Interviewer: The target is a cupin type-2 domain-containing protein from Sulfurimonadaceae: MAQATYGATVQIQSLMETPTSKEIRIVMDTGQSMKEHTAPQAITIMVLQGEVRISSDEGEVMLEAGDMVYFAAKVPHALEALSPSVVRLSLAKSDSVSRVLGVLK

The starting antibody Fv, numbered sequentially along each chain, is: VH: QVQLVESGAEVKKPGSSVKVSCKASGGDIRKLAISWVRQAPGQGPEWMGGIVPVFAFLKYAPKFQGRVTITADDFAGTVYMELSSLRSEDTAMYYCAKRTYKGRDSYIDVWGKGTTVTVSS VL: QSVLTQPPSVSAAPGQKVTISCSGSSSNIGGYDVSWYQQLPGTAPKLLIYDNNKRPSGIPDRFSGSKSGTSATLGITGLQTGDEADYYCGTLDSSNRRVLVFGGGTKLTVL

All structures and binding outcomes here are computed predictions, not measurements.

Estimate whether isoleucine in place of VH Tyr101 improves, impairs, or maintains binding. This CDR-H3 tyrosine rests on the target's Glu60, Val61 and Met62.

Designer: Likely impairs. Isoleucine reaches only Val61, probably because it covers less of that strand than a broad ring does. The starting design remains the reference.

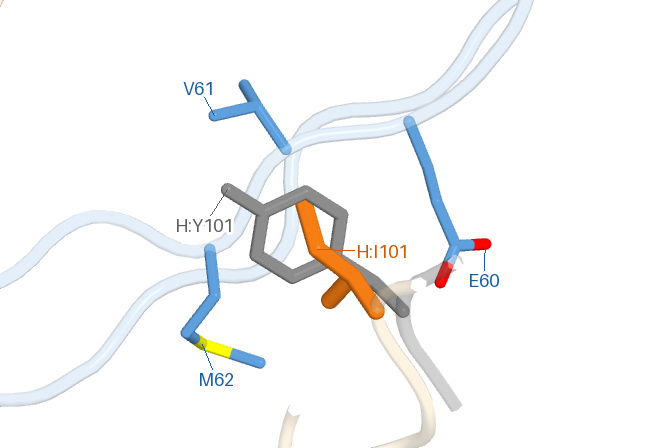
Isoleucine (orange) in place of VH Tyr101 (gray), with target Glu60, Val61 and Met62 (blue). Here and below, any dashes link polar atoms that lie close in one sampled model; a bond that most other predictions lack is treated as absent in the text.

Interviewer: In CDR-H2, VH Phe57 lies against target Val61, Leu63, Asp67 and Val69. Can you tell me whether proline there improves or worsens binding?

Designer: It is predicted to worsen it greatly, and the mutant has no reliable docked structure. Proline presumably leaves this largely hydrophobic patch uncovered and may distort the loop.

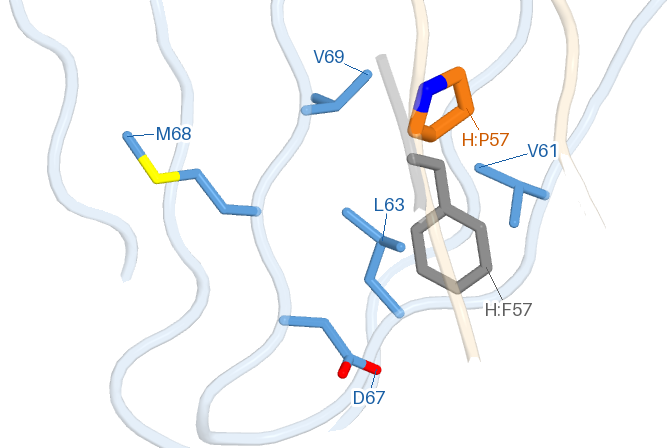
Proline in place of VH Phe57, with target Val61, Leu63, Asp67 and Val69.

Interviewer: VH Arg104, in CDR-H3, forms a salt bridge with target Glu51 and touches Met62 and Leu82. Should tyrosine in its place go into the affinity-maturation round?

Designer: No; it is predicted to undermine binding. Tyrosine retains only Leu82, and the missing charge pair is the likely cost.

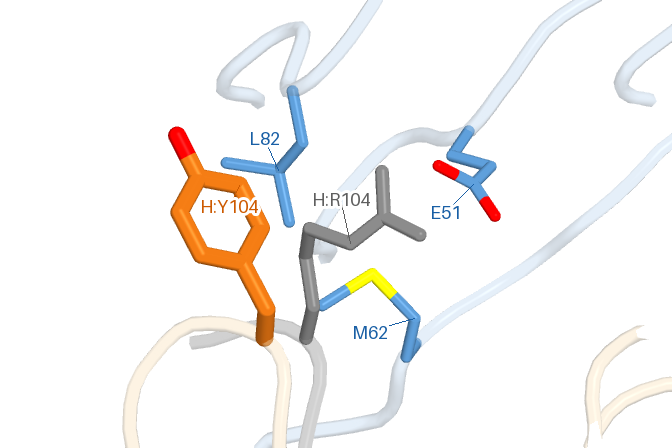
Tyrosine in place of VH Arg104, with target Glu51, Met62 and Leu82.

Interviewer: Estimate the effect of glycine in place of that same VH Arg104.

Designer: It likely impairs binding. With no side chain, it only grazes target Met62 and Leu82, apparently sacrificing both packing and the salt bridge.

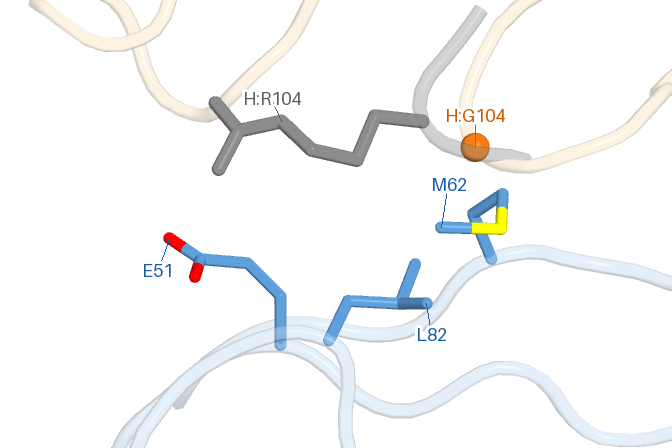
Glycine in place of VH Arg104, with target Glu51, Met62 and Leu82.

Interviewer: Does glutamine in place of VH Arg104 improve or worsen binding?

Designer: Worsens it, by prediction. Glutamine touches target Leu82 and hydrogen-bonds to its backbone, but doesn't pair with Glu51. All three replacements lose that pairing, which suggests the positive charge matters.

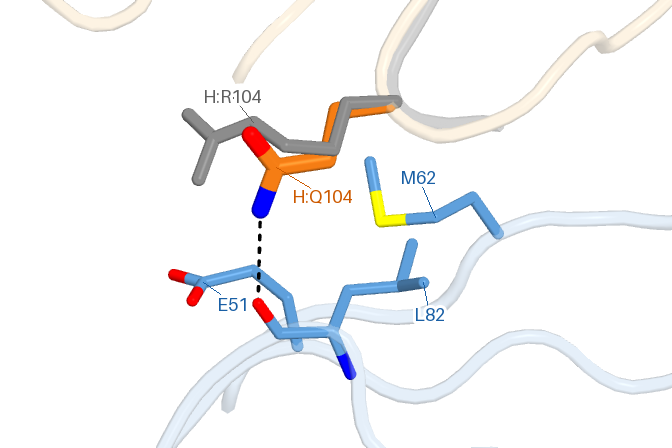
Glutamine in place of VH Arg104, with target Glu51, Met62 and Leu82.

Interviewer: Next door, VH Gly103 just brushes target Glu60, Met62 and Leu82. Should aspartate in its place go forward?

Designer: Optional; predicted binding is about the same, so the reference stands. Aspartate adds only a faint contact with target Arg53, while VL Arg98 loses target Met62. The new charge seems to find no firm partner.

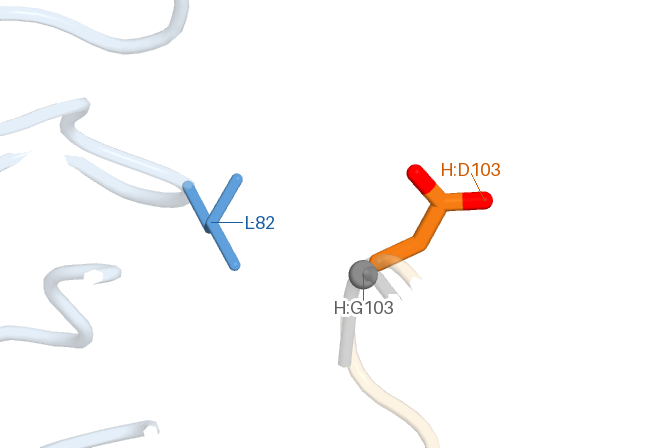
Aspartate in place of VH Gly103, with target Leu82.

Interviewer: Estimate what serine does in place of VH Phe57, the ring on the target's Val61, Leu63 and Val69 patch.

Designer: It likely impairs binding severely, and no dependable binding mode emerges. Serine is probably too small and polar to cover those side chains.

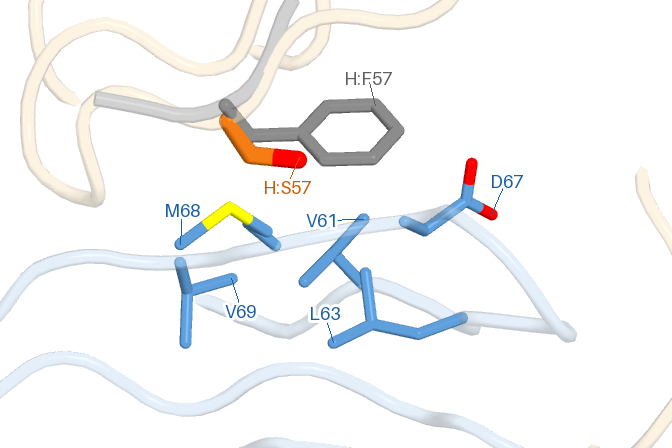
Serine in place of VH Phe57, with target Val61, Leu63, Asp67 and Val69.

Interviewer: Can you tell me whether glutamate in place of VH Phe57 helps or hurts?

Designer: It is predicted to hurt badly, again with the docking uncertain. A negative charge would plausibly be unwelcome on a greasy patch bordered by target Asp67.

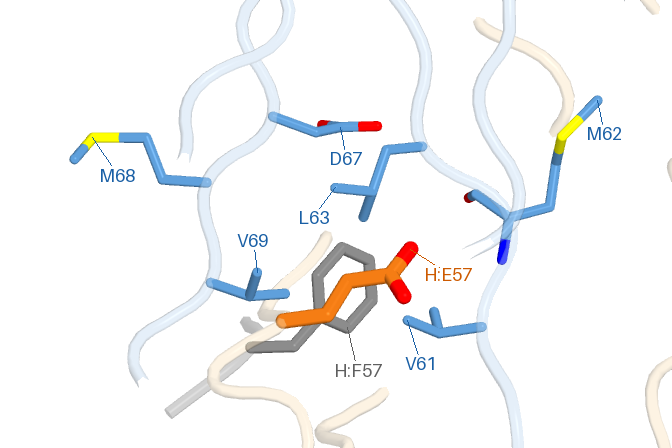
Glutamate in place of VH Phe57, overlaid on the reference pose, with target Val61, Leu63, Asp67 and Val69.

Interviewer: VL Tyr32, in CDR-L1, makes glancing contact with target Glu51. Should asparagine in its place be included?

Designer: Optional; modelled binding seems unaffected. Asparagine has no lasting target contact, though VH Arg104 gains a hydrogen bond to the target's Leu82 backbone. The ring probably contributes little.

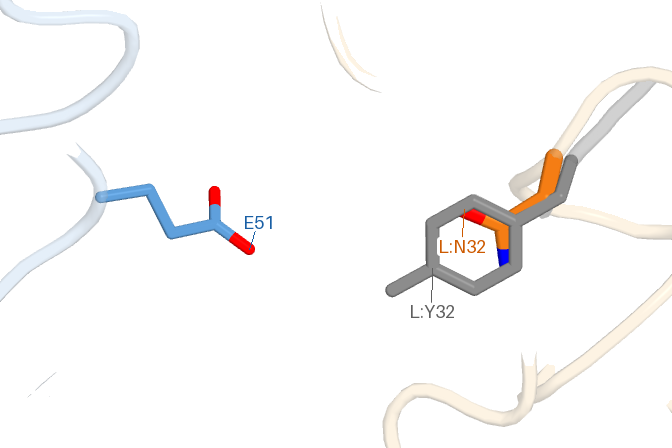
Asparagine in place of VL Tyr32, with target Glu51.

Interviewer: And your estimate for alanine in place of VL Tyr32?

Designer: It likely maintains binding. Alanine also stays clear of the target, supporting the idea that this position is peripheral. Neither replacement is kept.

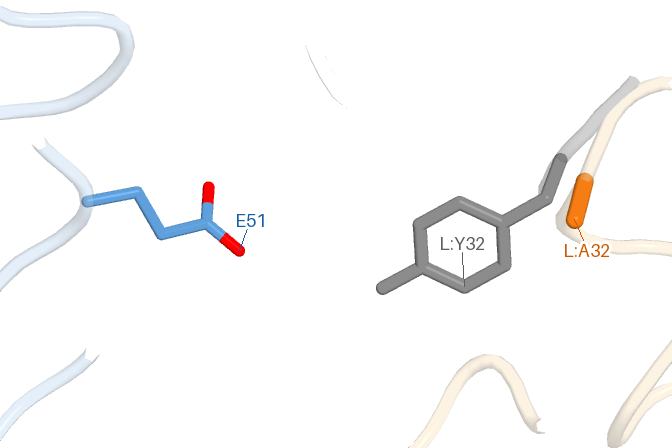
Alanine in place of VL Tyr32, with target Glu51.

Interviewer: In CDR-L3, VL Arg97 forms a salt bridge with target Glu64. Does isoleucine there improve or worsen binding?

Designer: Improves it, by prediction, and this mutant becomes the reference. Isoleucine hardly meets Glu64, but VL Arg98 trades packing against that residue for a backbone hydrogen bond, and VH Arg104 now packs against target Glu51. The bridge may be dispensable because VH Lys59 also pairs with Glu64, and removing it may let the neighbours settle.

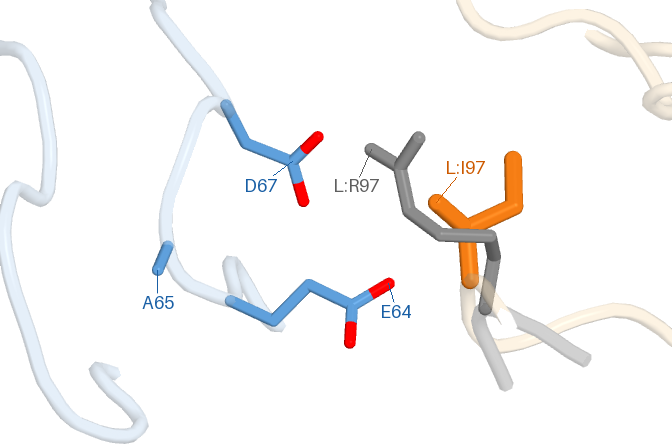
Isoleucine in place of VL Arg97, with target Glu64, Ala65 and Asp67.

Interviewer: Besides that hydrogen bond, VL Arg98 pairs with target Glu51 and leans on Met62. Should histidine in its place go into the round?

Designer: No; it is expected to weaken binding. Histidine instead touches and hydrogen-bonds to target Asp67. VL Ile97 picks up target Met62 and Glu64, but VH Lys59 loses its Glu64 bridge and VH Arg104 its Glu51 packing. A shorter, mostly neutral side chain apparently cannot sustain this charge network.

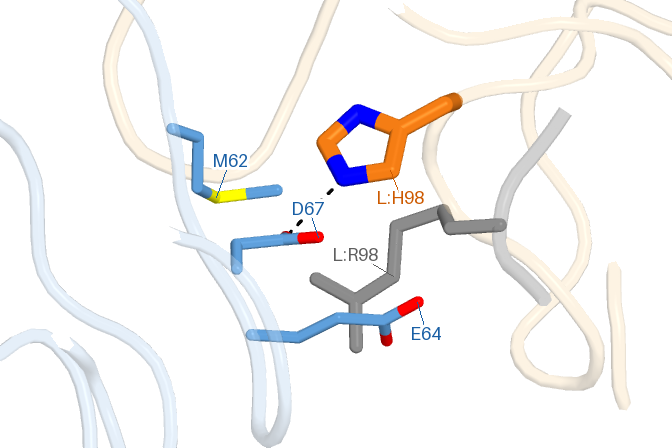
Histidine in place of VL Arg98, the old binder overlaid on the new pose, with target Met62, Glu64 and Asp67.

Interviewer: Estimate the effect of asparagine in place of VH Tyr101, the ring along the target's Glu60 strand.

Designer: It likely impairs binding. Asparagine makes a backbone-to-backbone hydrogen bond with Glu60, but the ring's packing is gone. VH Arg104 also loses packing on target Glu51 and Leu82, and VL Arg98 on target Met62, so the ring may brace its neighbours.

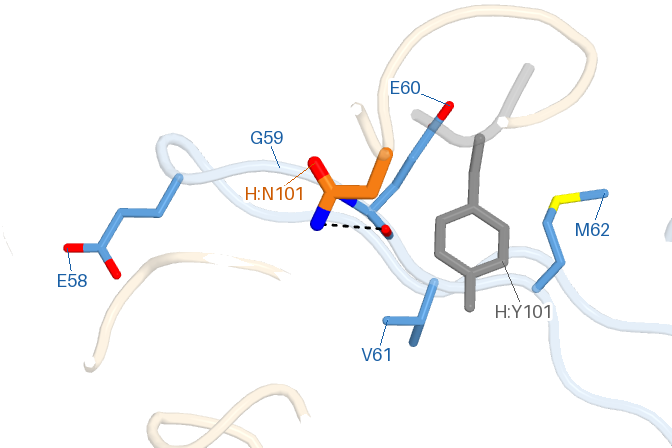
Asparagine in place of VH Tyr101, with target Glu60, Val61 and Met62.

Interviewer: Does leucine in place of VH Phe57 improve or worsen its hold on target Val61, Leu63, Asp67 and Val69?

Designer: Neither; the prediction looks neutral, and phenylalanine stays. Leucine keeps the three hydrophobic partners, while VH Lys59 packs against Asp67. VH Phe55 loses target Glu60 and VH Ala56 loses target Tyr70, at little apparent cost. Hydrophobic coverage seems to matter more than aromaticity.

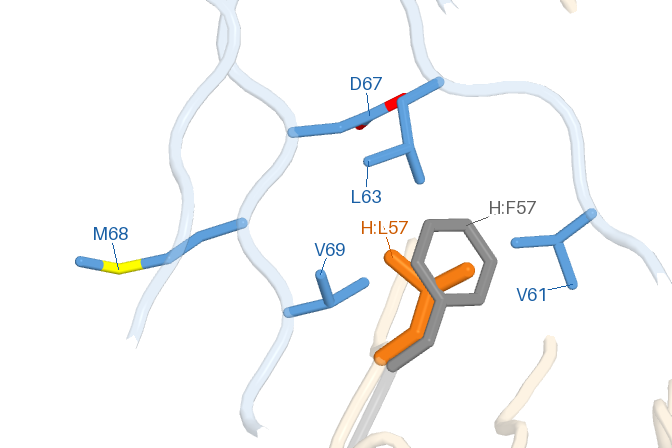
Leucine in place of VH Phe57, with target Val61, Leu63, Asp67 and Val69.

Interviewer: Should tyrosine go in place of VL Arg98, the partner of target Glu51, Met62 and Glu64?

Designer: No; it is predicted to undermine binding heavily. Tyrosine hydrogen-bonds to target Asp67 and the Met62 backbone. VH Lys31 gains target Asp57 and VH Arg104 gains target Met62. As with histidine, though, this position's Glu51 bridge and the VH Lys59 bridge to Glu64 both vanish, which probably outweighs the gains.

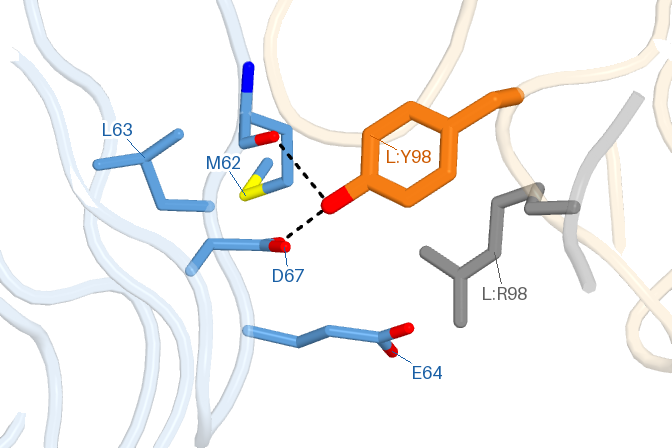
Tyrosine in place of VL Arg98, the old binder overlaid on the new pose, with target Met62, Glu64 and Asp67.

Interviewer: VH Val52, in CDR-H2, has no consistent contact with the target. Estimate the effect of isoleucine there.

Designer: It likely improves binding, and this is the new reference. The extra carbon reaches target Val61, plausibly filling a small gap. VH Gly103 also gains a backbone hydrogen bond to target Glu60, while VH Phe55 lets go of that residue.

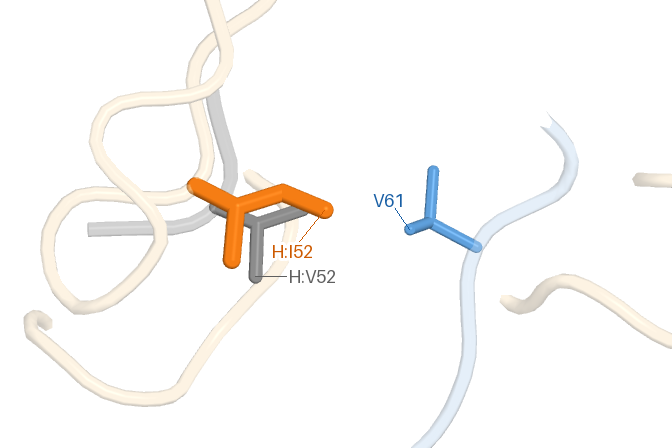
Isoleucine in place of VH Val52, with target Val61.

Interviewer: VH Phe55 now sits against target Ser56, Val61, Val69 and Phe71, with a backbone-to-backbone hydrogen bond to Tyr70. Does isoleucine there improve or worsen binding?

Designer: Improves it, by prediction, so the reference changes again. Isoleucine keeps Val69, Phe71 and the Tyr70 bond but gives up Ser56 and Val61. The contacts alone don't explain the gain; a compact side chain may fit better near VH Ile52.

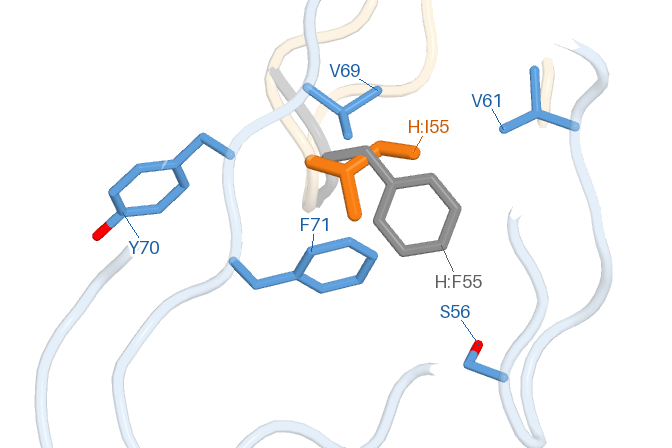
Isoleucine in place of VH Phe55, with target Ser56, Val61, Val69, Tyr70 and Phe71.

Interviewer: VH Phe57 still covers target Val61, Leu63, Asp67 and Val69. Should tryptophan in its place go forward?

Designer: No; it is predicted to weaken binding. Tryptophan holds only Val61 and Val69, perhaps because it is too bulky to sit close to Leu63.

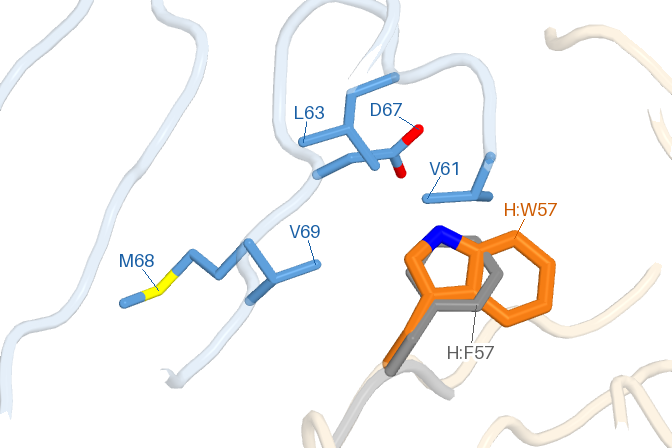
Tryptophan in place of VH Phe57, with target Val61, Leu63, Asp67 and Val69.

Interviewer: Which design comes out best?

Designer: The one with isoleucine in place of VL Arg97, VH Val52 and VH Phe55. It is predicted to bind far better than the start, with a confidently modelled interface: VH: QVQLVESGAEVKKPGSSVKVSCKASGGDIRKLAISWVRQAPGQGPEWMGGIIPVIAFLKYAPKFQGRVTITADDFAGTVYMELSSLRSEDTAMYYCAKRTYKGRDSYIDVWGKGTTVTVSS VL: QSVLTQPPSVSAAPGQKVTISCSGSSSNIGGYDVSWYQQLPGTAPKLLIYDNNKRPSGIPDRFSGSKSGTSATLGITGLQTGDEADYYCGTLDSSNIRVLVFGGGTKLTVL

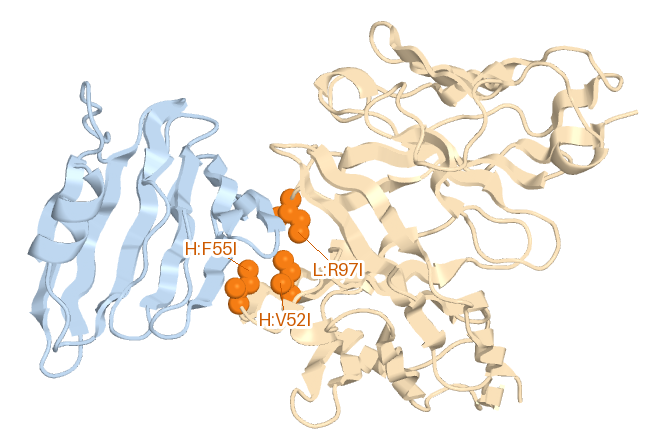
The final complex, target pale blue and binder pale orange, with side chains that differ from the start as orange spheres.

Interviewer: What does this target want from a binder?

Designer: The predictions favor hydrophobic cover for its Val61, Leu63, Val69 and Phe71. That means phenylalanine or leucine at VH 57, and isoleucine at VH 52 and VH 55, with the backbone bond to target Tyr70 preserved. They also favor the broad ring of VH Tyr101 along target Glu60 and Val61.

Around that patch, they favor positive charges facing the target's acids: VH Arg104 and VL Arg98 at Glu51. VH Lys59 pairs with Glu64 and Asp67, and VH Lys31 with Glu58, though neither lysine is varied. Not every salt bridge earns its place, since VL 97 does better as isoleucine. VL 32 and VH 103 tolerate the replacements tried.

The predictions argue against proline, small polar, acidic or oversized residues at VH 57, against shrinking VH Tyr101, and against trading either Glu51-binding arginine for a neutral residue, even one that makes new hydrogen bonds.